A nanobody against the RutC family protein HI_1627

The target, HI_1627 from Haemophilus influenzae: MTIQRILPSARLSEVSIHNNLAYFAGQVPELTIEQNAYEQTKEVLGLIDKLLAKIGSNKSNILTAQIFLADMKDYAQLNQAWDEWVDHVSPPSRATVEAKLADPHWKVEIVIIATC

The starting nanobody: EVQLLESGGGEVQPGGSLRLSCAASGFTIDDYYMSWYRQAPGKQREWVSTIIFIGGTEYAESVKGRFTISRDNAKNTLYLQMSSLRAEDTAVYYCAKRERGRGIGSFSEKNVDYWGQGTLVTVKP

Structure prediction before any mutation:
């Protein structure tokens, strides 16, 4: 019934929870902004892991991942980081598309929905 | 209520070391971005170092290789280990709890939620 807000700020909540579904804000790199898509993806997946843990969930409970790449040439680097990280027994549904991201340094942004 | 209490400042000779501490209450430091800033007399406050949500660290160029930011989640305490101190490191050092600042300039002061009261570091000639 009530929407739970995790780490809210003036503009957004990092996670919104309703009916045991957790909707994540798009996760983007902050420390690796000058590095390649592999490193940026590793940071983003780490941010996702931390947020999942905060809500008592984990990567095996991810339902779907929408991935935005600034440049589709980075698809192999994205997948390298993803394949090292993903739960191969319980992988999420996934879509990857090219999009101009809000900061020109970002090579990747990932939005997930998970159960909790 | 959020509180940040810095300690460990003092006088030190050039080349010396100090460790600053910031005891946090009212929130769990492991869940947030935590930073150190400093303000030298007559100067604008400047960013020194940040430890982000997942434990990664970043440093201002002027302190890279000499300062180390860390946290102890069991004590809910942020640290700044300072080594090879120089006269230009003399400043009031501030602990800060900050929000994520998605975008260019993400470590600027504009994303700071709460400031500590500061601890003075003096590097004597």
């Amino acid at each position: 019934m009530t929407i739970q807000r995790i780490l809210p700020s003036a503009r957004l909540s990092e996670v919104s929870i309703h009916n045991n579904l957790a909707y994540f804000a798009g996760q983007v790199p902050e420390l690796t902004i000058e590095q390649n898509a592999y490193e940026q993806t590793k940071e983003v997946l780490g941010l996702i892991d931390k947020l999942l843990a905060k809500i008592g969930s984990n990567k095996s409970n991810i339902l779907t991942a929408q991935i935005f790449l600034a440049d589709m040439k980075d698809y192999a680097q994205l997948n390298q980081a993803w394949d090292e990280w993903v739960d191969h027994v319980s992988p999420p549904s996934r879509a990857t598309v090219e999009a101009k991201l809000a900061d020109p340094h970002w090579k990747v942004e990932i939005v997930i929905i998970a159960t909790c | 209520e959020v509180q940040l209490l810095e300690s460990g400042g003092g006088e030190v000779q050039p080349g010396g070391s100090l460790r600053l501490s910031c005891a946090a209450s009212g929130f769990t430091i492991d869940d947030y971005y935590m930073s150190w800033y400093r303000q030298a007399p007559g100067k604008q406050r400047e960013w020194v170092s940040t430890i982000i949500f997942i434990g990664g660290t970043e440093y201002a160029e002027s302190v890279k290789g000499r300062f180390t930011i860390s946290r102890d989640n069991a004590k809910n305490t942020l640290y700044l280990q300072m080594s090879s101190l120089r006269a230009e490191d003399t400043a009031v050092y501030y602990c800060a709890k900050r929000e994520r600042g998605r975008g260019i300039g993400s470590f600027s002061e504009k994303n700071v939620d709460y400031w500590g009261q500061g601890t003075l570091v003096t590097v004597k000639p």

The site on the target has a helical face (E43, G46, L47, K50, L51, K54), a strand residue (E14), and loops that include L7, L12, A25 through T32, D103 and W106. Numbering is sequential along each chain, with no antibody scheme, and residues belong to the binder unless marked as the target's. All structures and binding outcomes here are computed from models of the complex, not measured. Each round mutates the best design so far, the incumbent.

1. If Y33R and I54Q were made, binding would probably be compromised. In CDR1, Y33 hydrogen-bonds to and rests against target E30, while I54 in CDR2 lies on target G46, L47 and K50. The mutant cannot be placed reliably, so there are no new contacts to explain the loss.

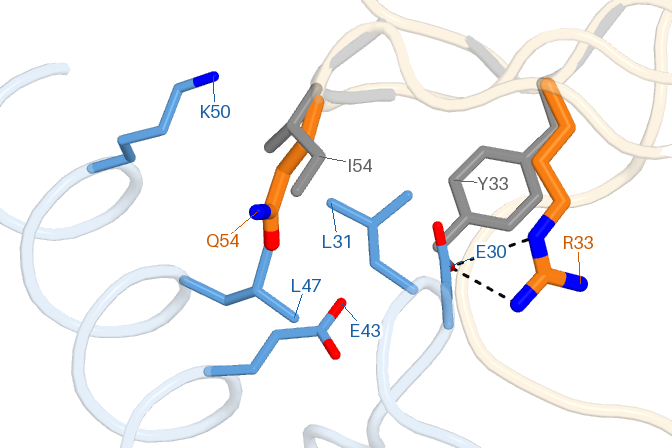
Y33R and I54Q near target E30, L47 and K50, with the old binder laid onto the new pose (old side chains gray, new ones orange, target residues blue). Throughout, dashed lines are the polar contacts of just the one model drawn; a bond that most other predictions lack is treated as absent in the text.

2. Following G101N and G103Y in CDR3, predicted binding is essentially unaltered. Both glycines only graze the target, whereas N101 hydrogen-bonds to target S9 and Y103 meets target E30 and I33. Contacts lost by D31, Y32 and E99 may offset these gains.

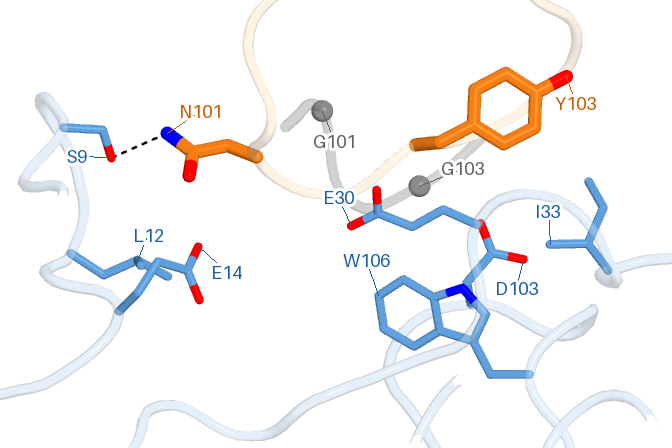
G101N and G103Y beside target S9, E30 and I33.

3. The binder bearing I52T, E58K and K110L is predicted to stick about as well as the incumbent. CDR2 positions 52 and 58 keep touching target L31 despite the changes in polarity and charge. Position 110 in CDR3 has no lasting contact either way.

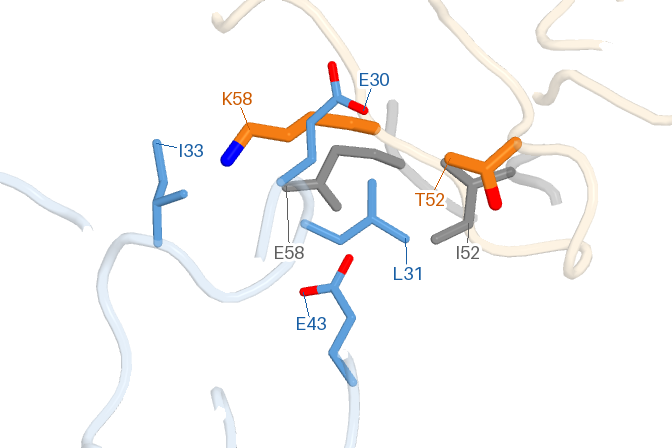
I52T and E58K around target L31 and E43.

4. Modelled binding, given D31E, T57V and F107L, drops slightly. The longer acid at CDR1 position 31 keeps the salt bridge to target K54, position 57 still only brushes target L31, and L107 in CDR3 touches that leucine as F107 did. These conserved contacts do not explain the decline.

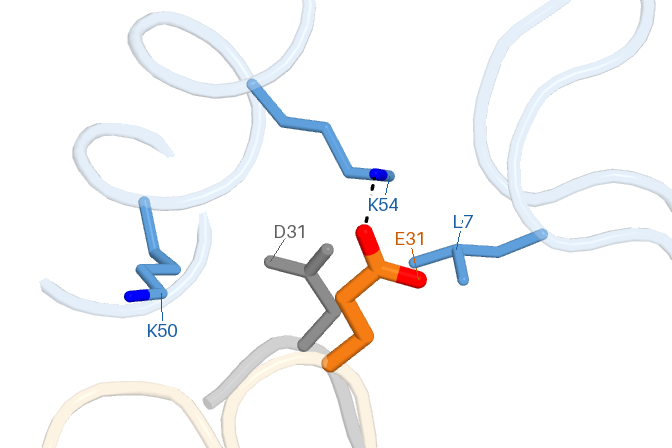
D31E with target L7, K50 and K54.

5. If F53M, G103W and F107G are made, the binder is expected to bind worse. M53 in CDR2 keeps target L47, K50 and L51 but loses the ring's reach to target L7. W103 merely skims target R11, G107 gives up target L31, and R100 loses its hydrogen bond to target Q27. The cost cannot be assigned to one mutation.

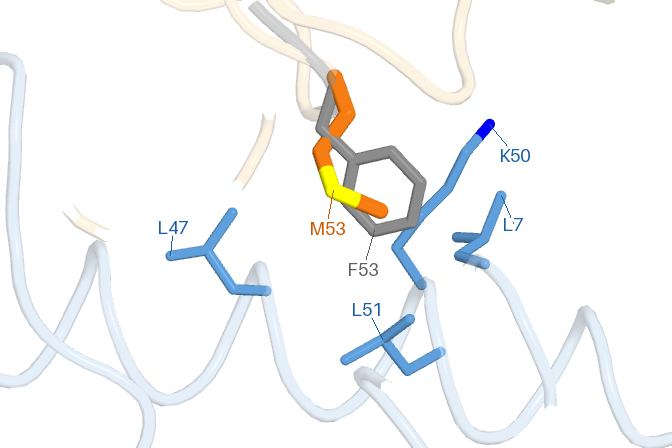
F53M among target L7, L47, K50 and L51.

6. If G101K were made, binding would probably be little changed. Like the glycine, the lysine hardly reaches target E30 and forms no salt bridge. An opposite charge nearby evidently does not guarantee a useful pairing.

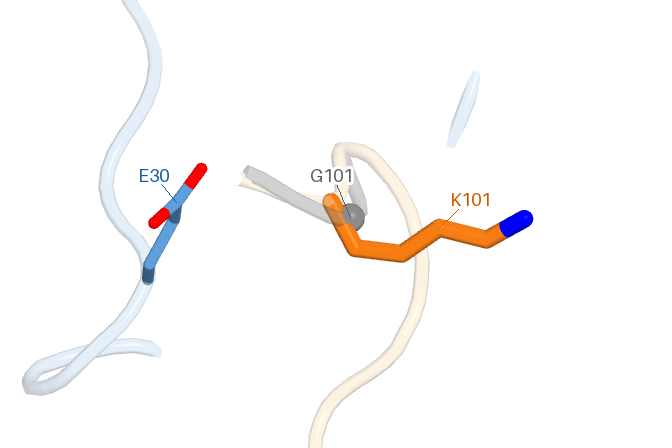
G101K near target E30.

7. Following Y33H and I54Y, predicted binding is reduced. H33 preserves both interactions with target E30, and Y54 adds target E43 to the isoleucine's helical contacts. However, Y32 leaves target L7, E99 leaves target S9, and R100 loses its bond to target Q27, so the larger ring at 54 may shift how the binder sits.

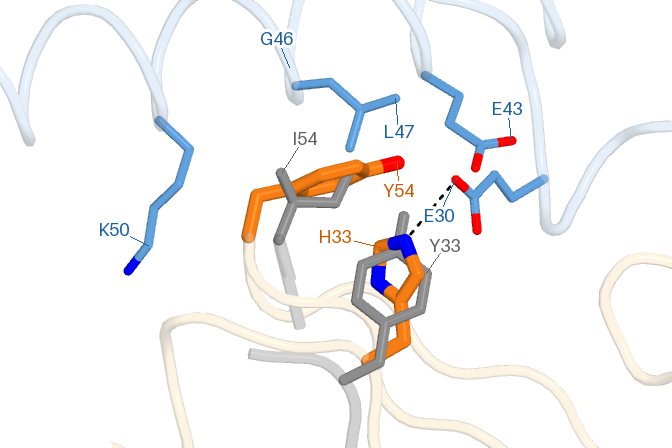
Y33H and I54Y with target E30, E43, L47 and K50.

8. The binder bearing I104V and F107D is predicted to hold slightly less well than the incumbent. V104 in CDR3 retains a backbone hydrogen bond to target D103 but no longer touches target H105, and D107 loses target L31. R100 also forfeits its salt bridge to target E14, though a new one between R98 and target E30 may partly compensate.

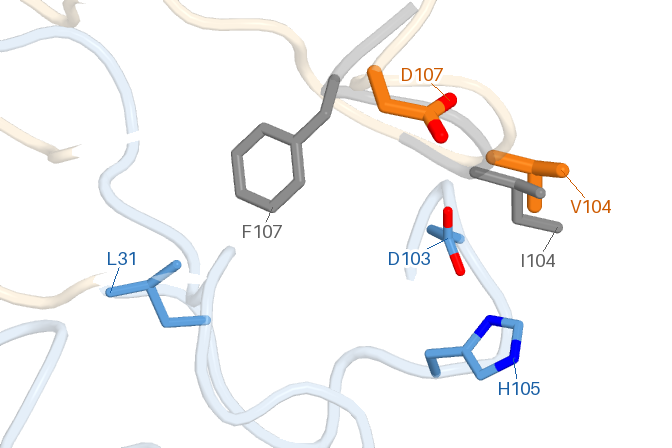
I104V and F107D with target L31, D103 and H105.

9. Computed binding, given D30E and E99N, stays about level. The binder's new glutamate keeps the salt bridge to target K50 and trades a backbone hydrogen bond for packing, suggesting that either acid serves here. N99 in CDR3 drops the contact with target S9 at no evident net cost.

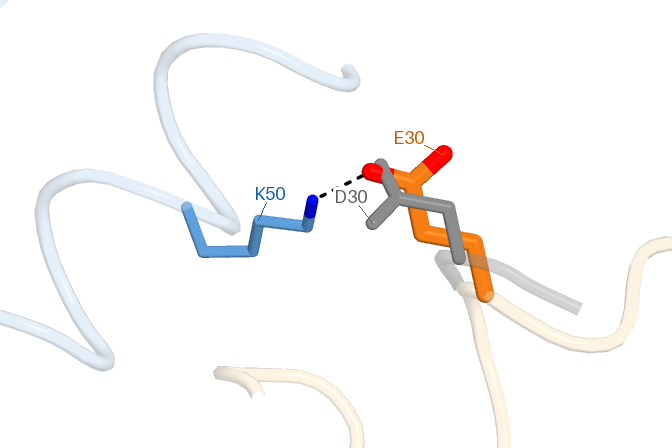
D30E beside target K50.

10. If T28D, Y33N and G56L are made, the binder is expected to bind better, and this becomes the incumbent. L56 in CDR2 settles against target L31, which the glycine scarcely reached. N33 keeps the hydrogen bond to target E30 without the ring's packing, and position 28 still has no stable contact. The hydrophobic pairing of two leucines is a plausible, though not isolated, source of the gain.

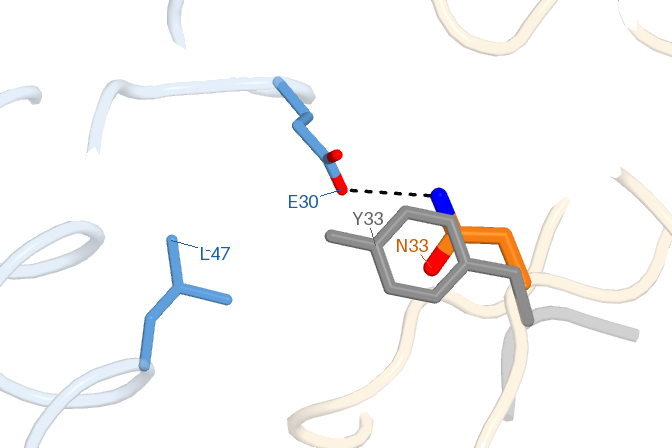
Y33N with target E30 and L47.

11. If E58K and S106I were made, binding would probably be slightly improved, and both are carried forward. Position 58 stays on target L31. In CDR3, I106 lies against target E30 and L31, where serine only grazed the glutamate. Since E58K was part of a neutral set in round 3, the added nonpolar surface at 106 is the likelier contributor.

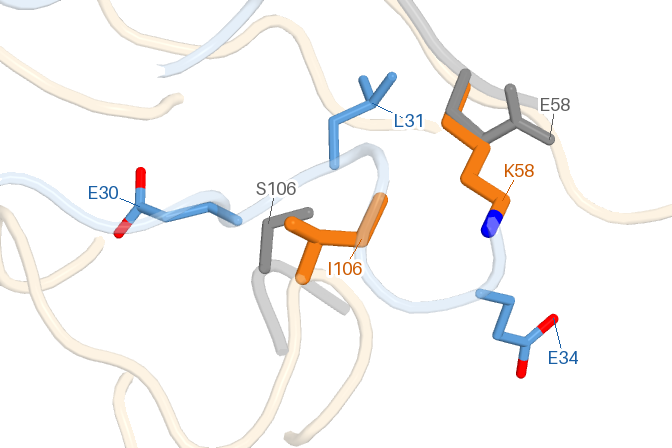
E58K and S106I near target E30, L31 and E34.

12. Following K58N and I106V, modelled binding is much the same, and the incumbent stands. N58 still touches target L31, while the shorter V106 loses it and keeps target E30. New contacts from D31 to target K54 and from I104 to target D103 may balance that loss.

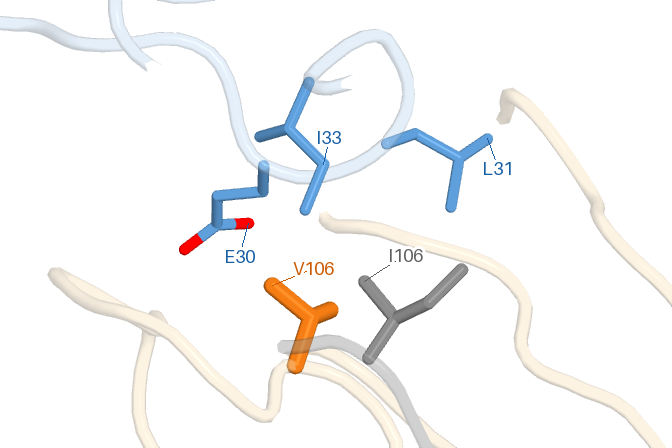
I106V beside target E30, L31 and I33.

13. The binder bearing I52F and R102L is predicted to stick far worse than the incumbent, and no trustworthy pose emerges. R102 in CDR3 ordinarily rests on target L12 and W106, pairs with target E14 and hydrogen-bonds to the backbone of target G26. Leucine can supply neither polar interaction. Phenylalanine may also crowd the place I52 occupies by target L31 and E43, so either mutation could be responsible.

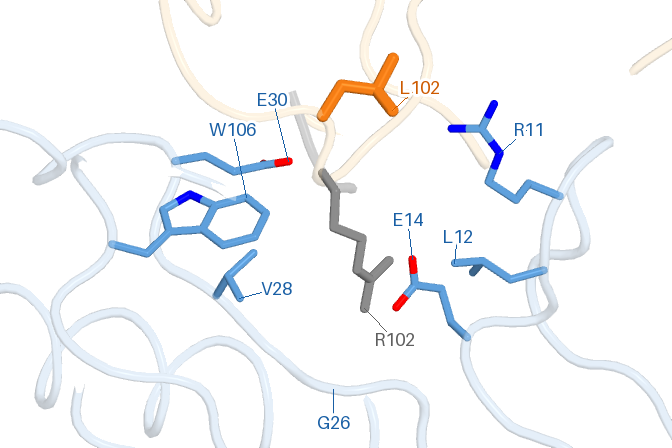
R102L with target L12, E14, G26 and W106.

14. Predicted binding, given F53M, I54Q and I106R, drops. M53 loses target L7 and L47, and Q54 gains a hydrogen bond to the backbone of target E43 but leaves target K50. R106 moves from target E30 and L31 to target I33 and E34, forming a salt bridge with the latter. The new polar bonds apparently do not repay the lost packing.

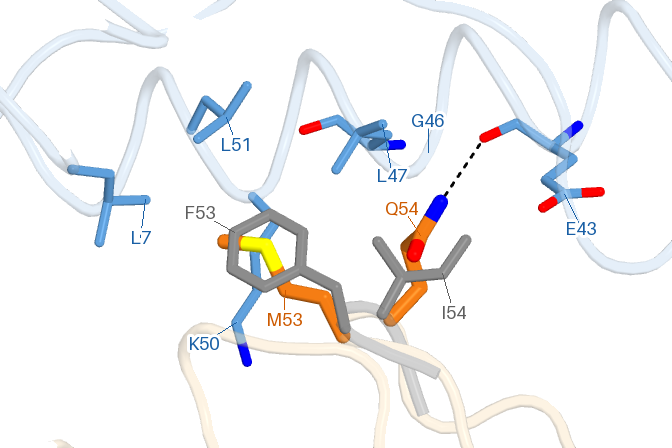
F53M and I54Q along target E43, L47, K50 and L51.

15. If I52T is made alone, the binder is expected to bind about equally well, and the mutation is not kept. Threonine holds target L31 but releases target E43, which L56 picks up. This position seems to tolerate a smaller, more polar side chain.

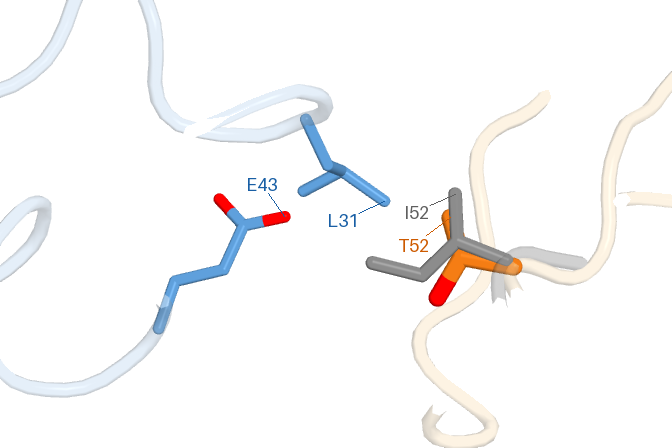
I52T with target L31 and E43.

16. If F53M and R98L were made, binding would probably be slightly improved, and both join the incumbent. M53 keeps only its packing against target L47 and backbone hydrogen bond to target K50, while Y32 takes up target L7 and D31 gains packing with target K54. Position 98 in CDR3 has no persistent contact before or after, so any effect is presumably indirect. The setbacks in rounds 5 and 14 may therefore owe more to the mutations accompanying F53M.

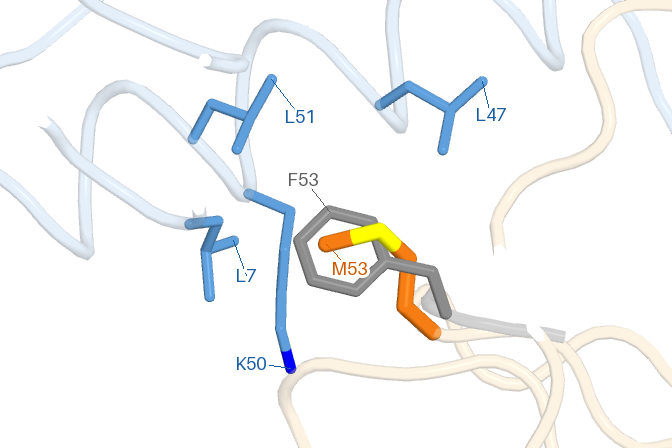
F53M beside target L7, L47, K50 and L51.

17. Following I29F, I52T and F107E, predicted binding is enhanced, and all three are kept. T52 stays on target L31, E107 leaves it, and position 29 in CDR1 makes no steady contact in either form. Elsewhere, D28 gains a salt bridge to target K54, and M53 and L56 settle against target K50 and L31, respectively. Since I52T alone was neutral, the other mutations may act by adjusting the loops.

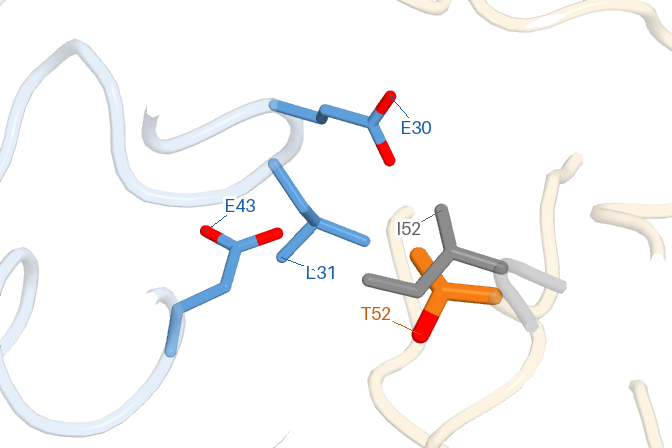
I52T near target E30, L31 and E43.

18. The binder bearing G105P is predicted to stick slightly better than the incumbent and replaces it. Neither residue engages the target steadily, but R102 gains contact with target V28. Proline restricts the backbone and may steady CDR3, although the contacts cannot establish this.

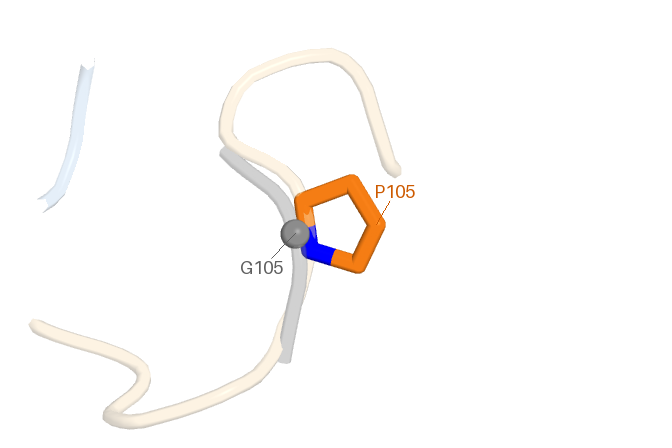
G105P, with no target residue close enough to draw.

19. Modelled binding, given I104V and K110A, stays about level, and neither is kept. In this incumbent, neither CDR3 position holds a lasting contact, nor do the replacements. R100 exchanges some contacts and M53 leaves target K50, with little net effect.

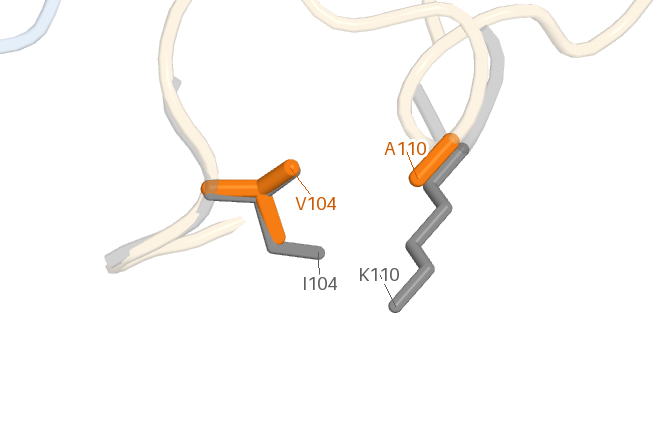
I104V and K110A, with no target residue close enough to draw.

The best design is the one from round 18, predicted to bind far better than the start and modelled with a confident interface. It carries T28D, I29F, Y33N, I52T, F53M, G56L, E58K, R98L, G105P, S106I and F107E.

Its sequence: EVQLLESGGGEVQPGGSLRLSCAASGFDFDDYNMSWYRQAPGKQREWVSTITMIGLTKYAESVKGRFTISRDNAKNTLYLQMSSLRAEDTAVYYCAKLERGRGIPIESEKNVDYWGQGTLVTVKP

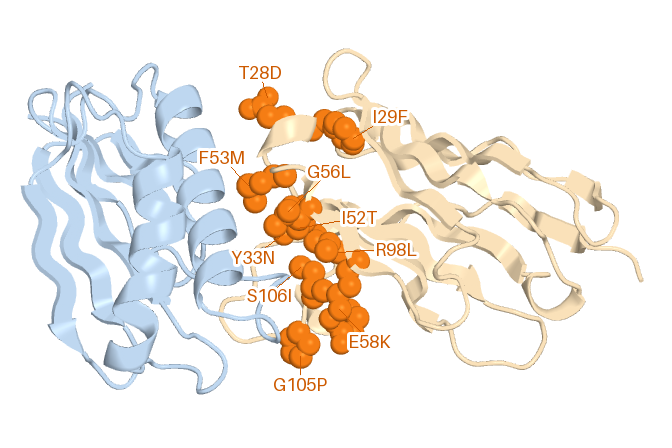
The final complex, with the target pale blue, the binder pale orange and side chains that differ from the start as orange spheres.

The predictions favor a binder that matches two oppositely charged parts of this target. Acids at CDR1 positions 28, 30 and 31 pair with target K50 and K54. In CDR3, R100 bridges target E14 and E30, while R102 combines a salt bridge to target E14 with packing and a hydrogen bond to the target's backbone. Both arginines look worth preserving, though neither is tested alone. Position 33 supplies a hydrogen bond to target E30, for which asparagine suffices.

The favored designs also cover target L47 with nonpolar side chains at 53 and 54, and target L31 with leucine at 56, a compact residue at 52 and the tolerant position 58. Proline at 105 gives a slight predicted gain without direct contact. Glutamine or tyrosine at 54, arginine or histidine at 33, and especially phenylalanine at 52 together with leucine at 102 are best avoided, bearing in mind that the evidence against each comes from combined mutations.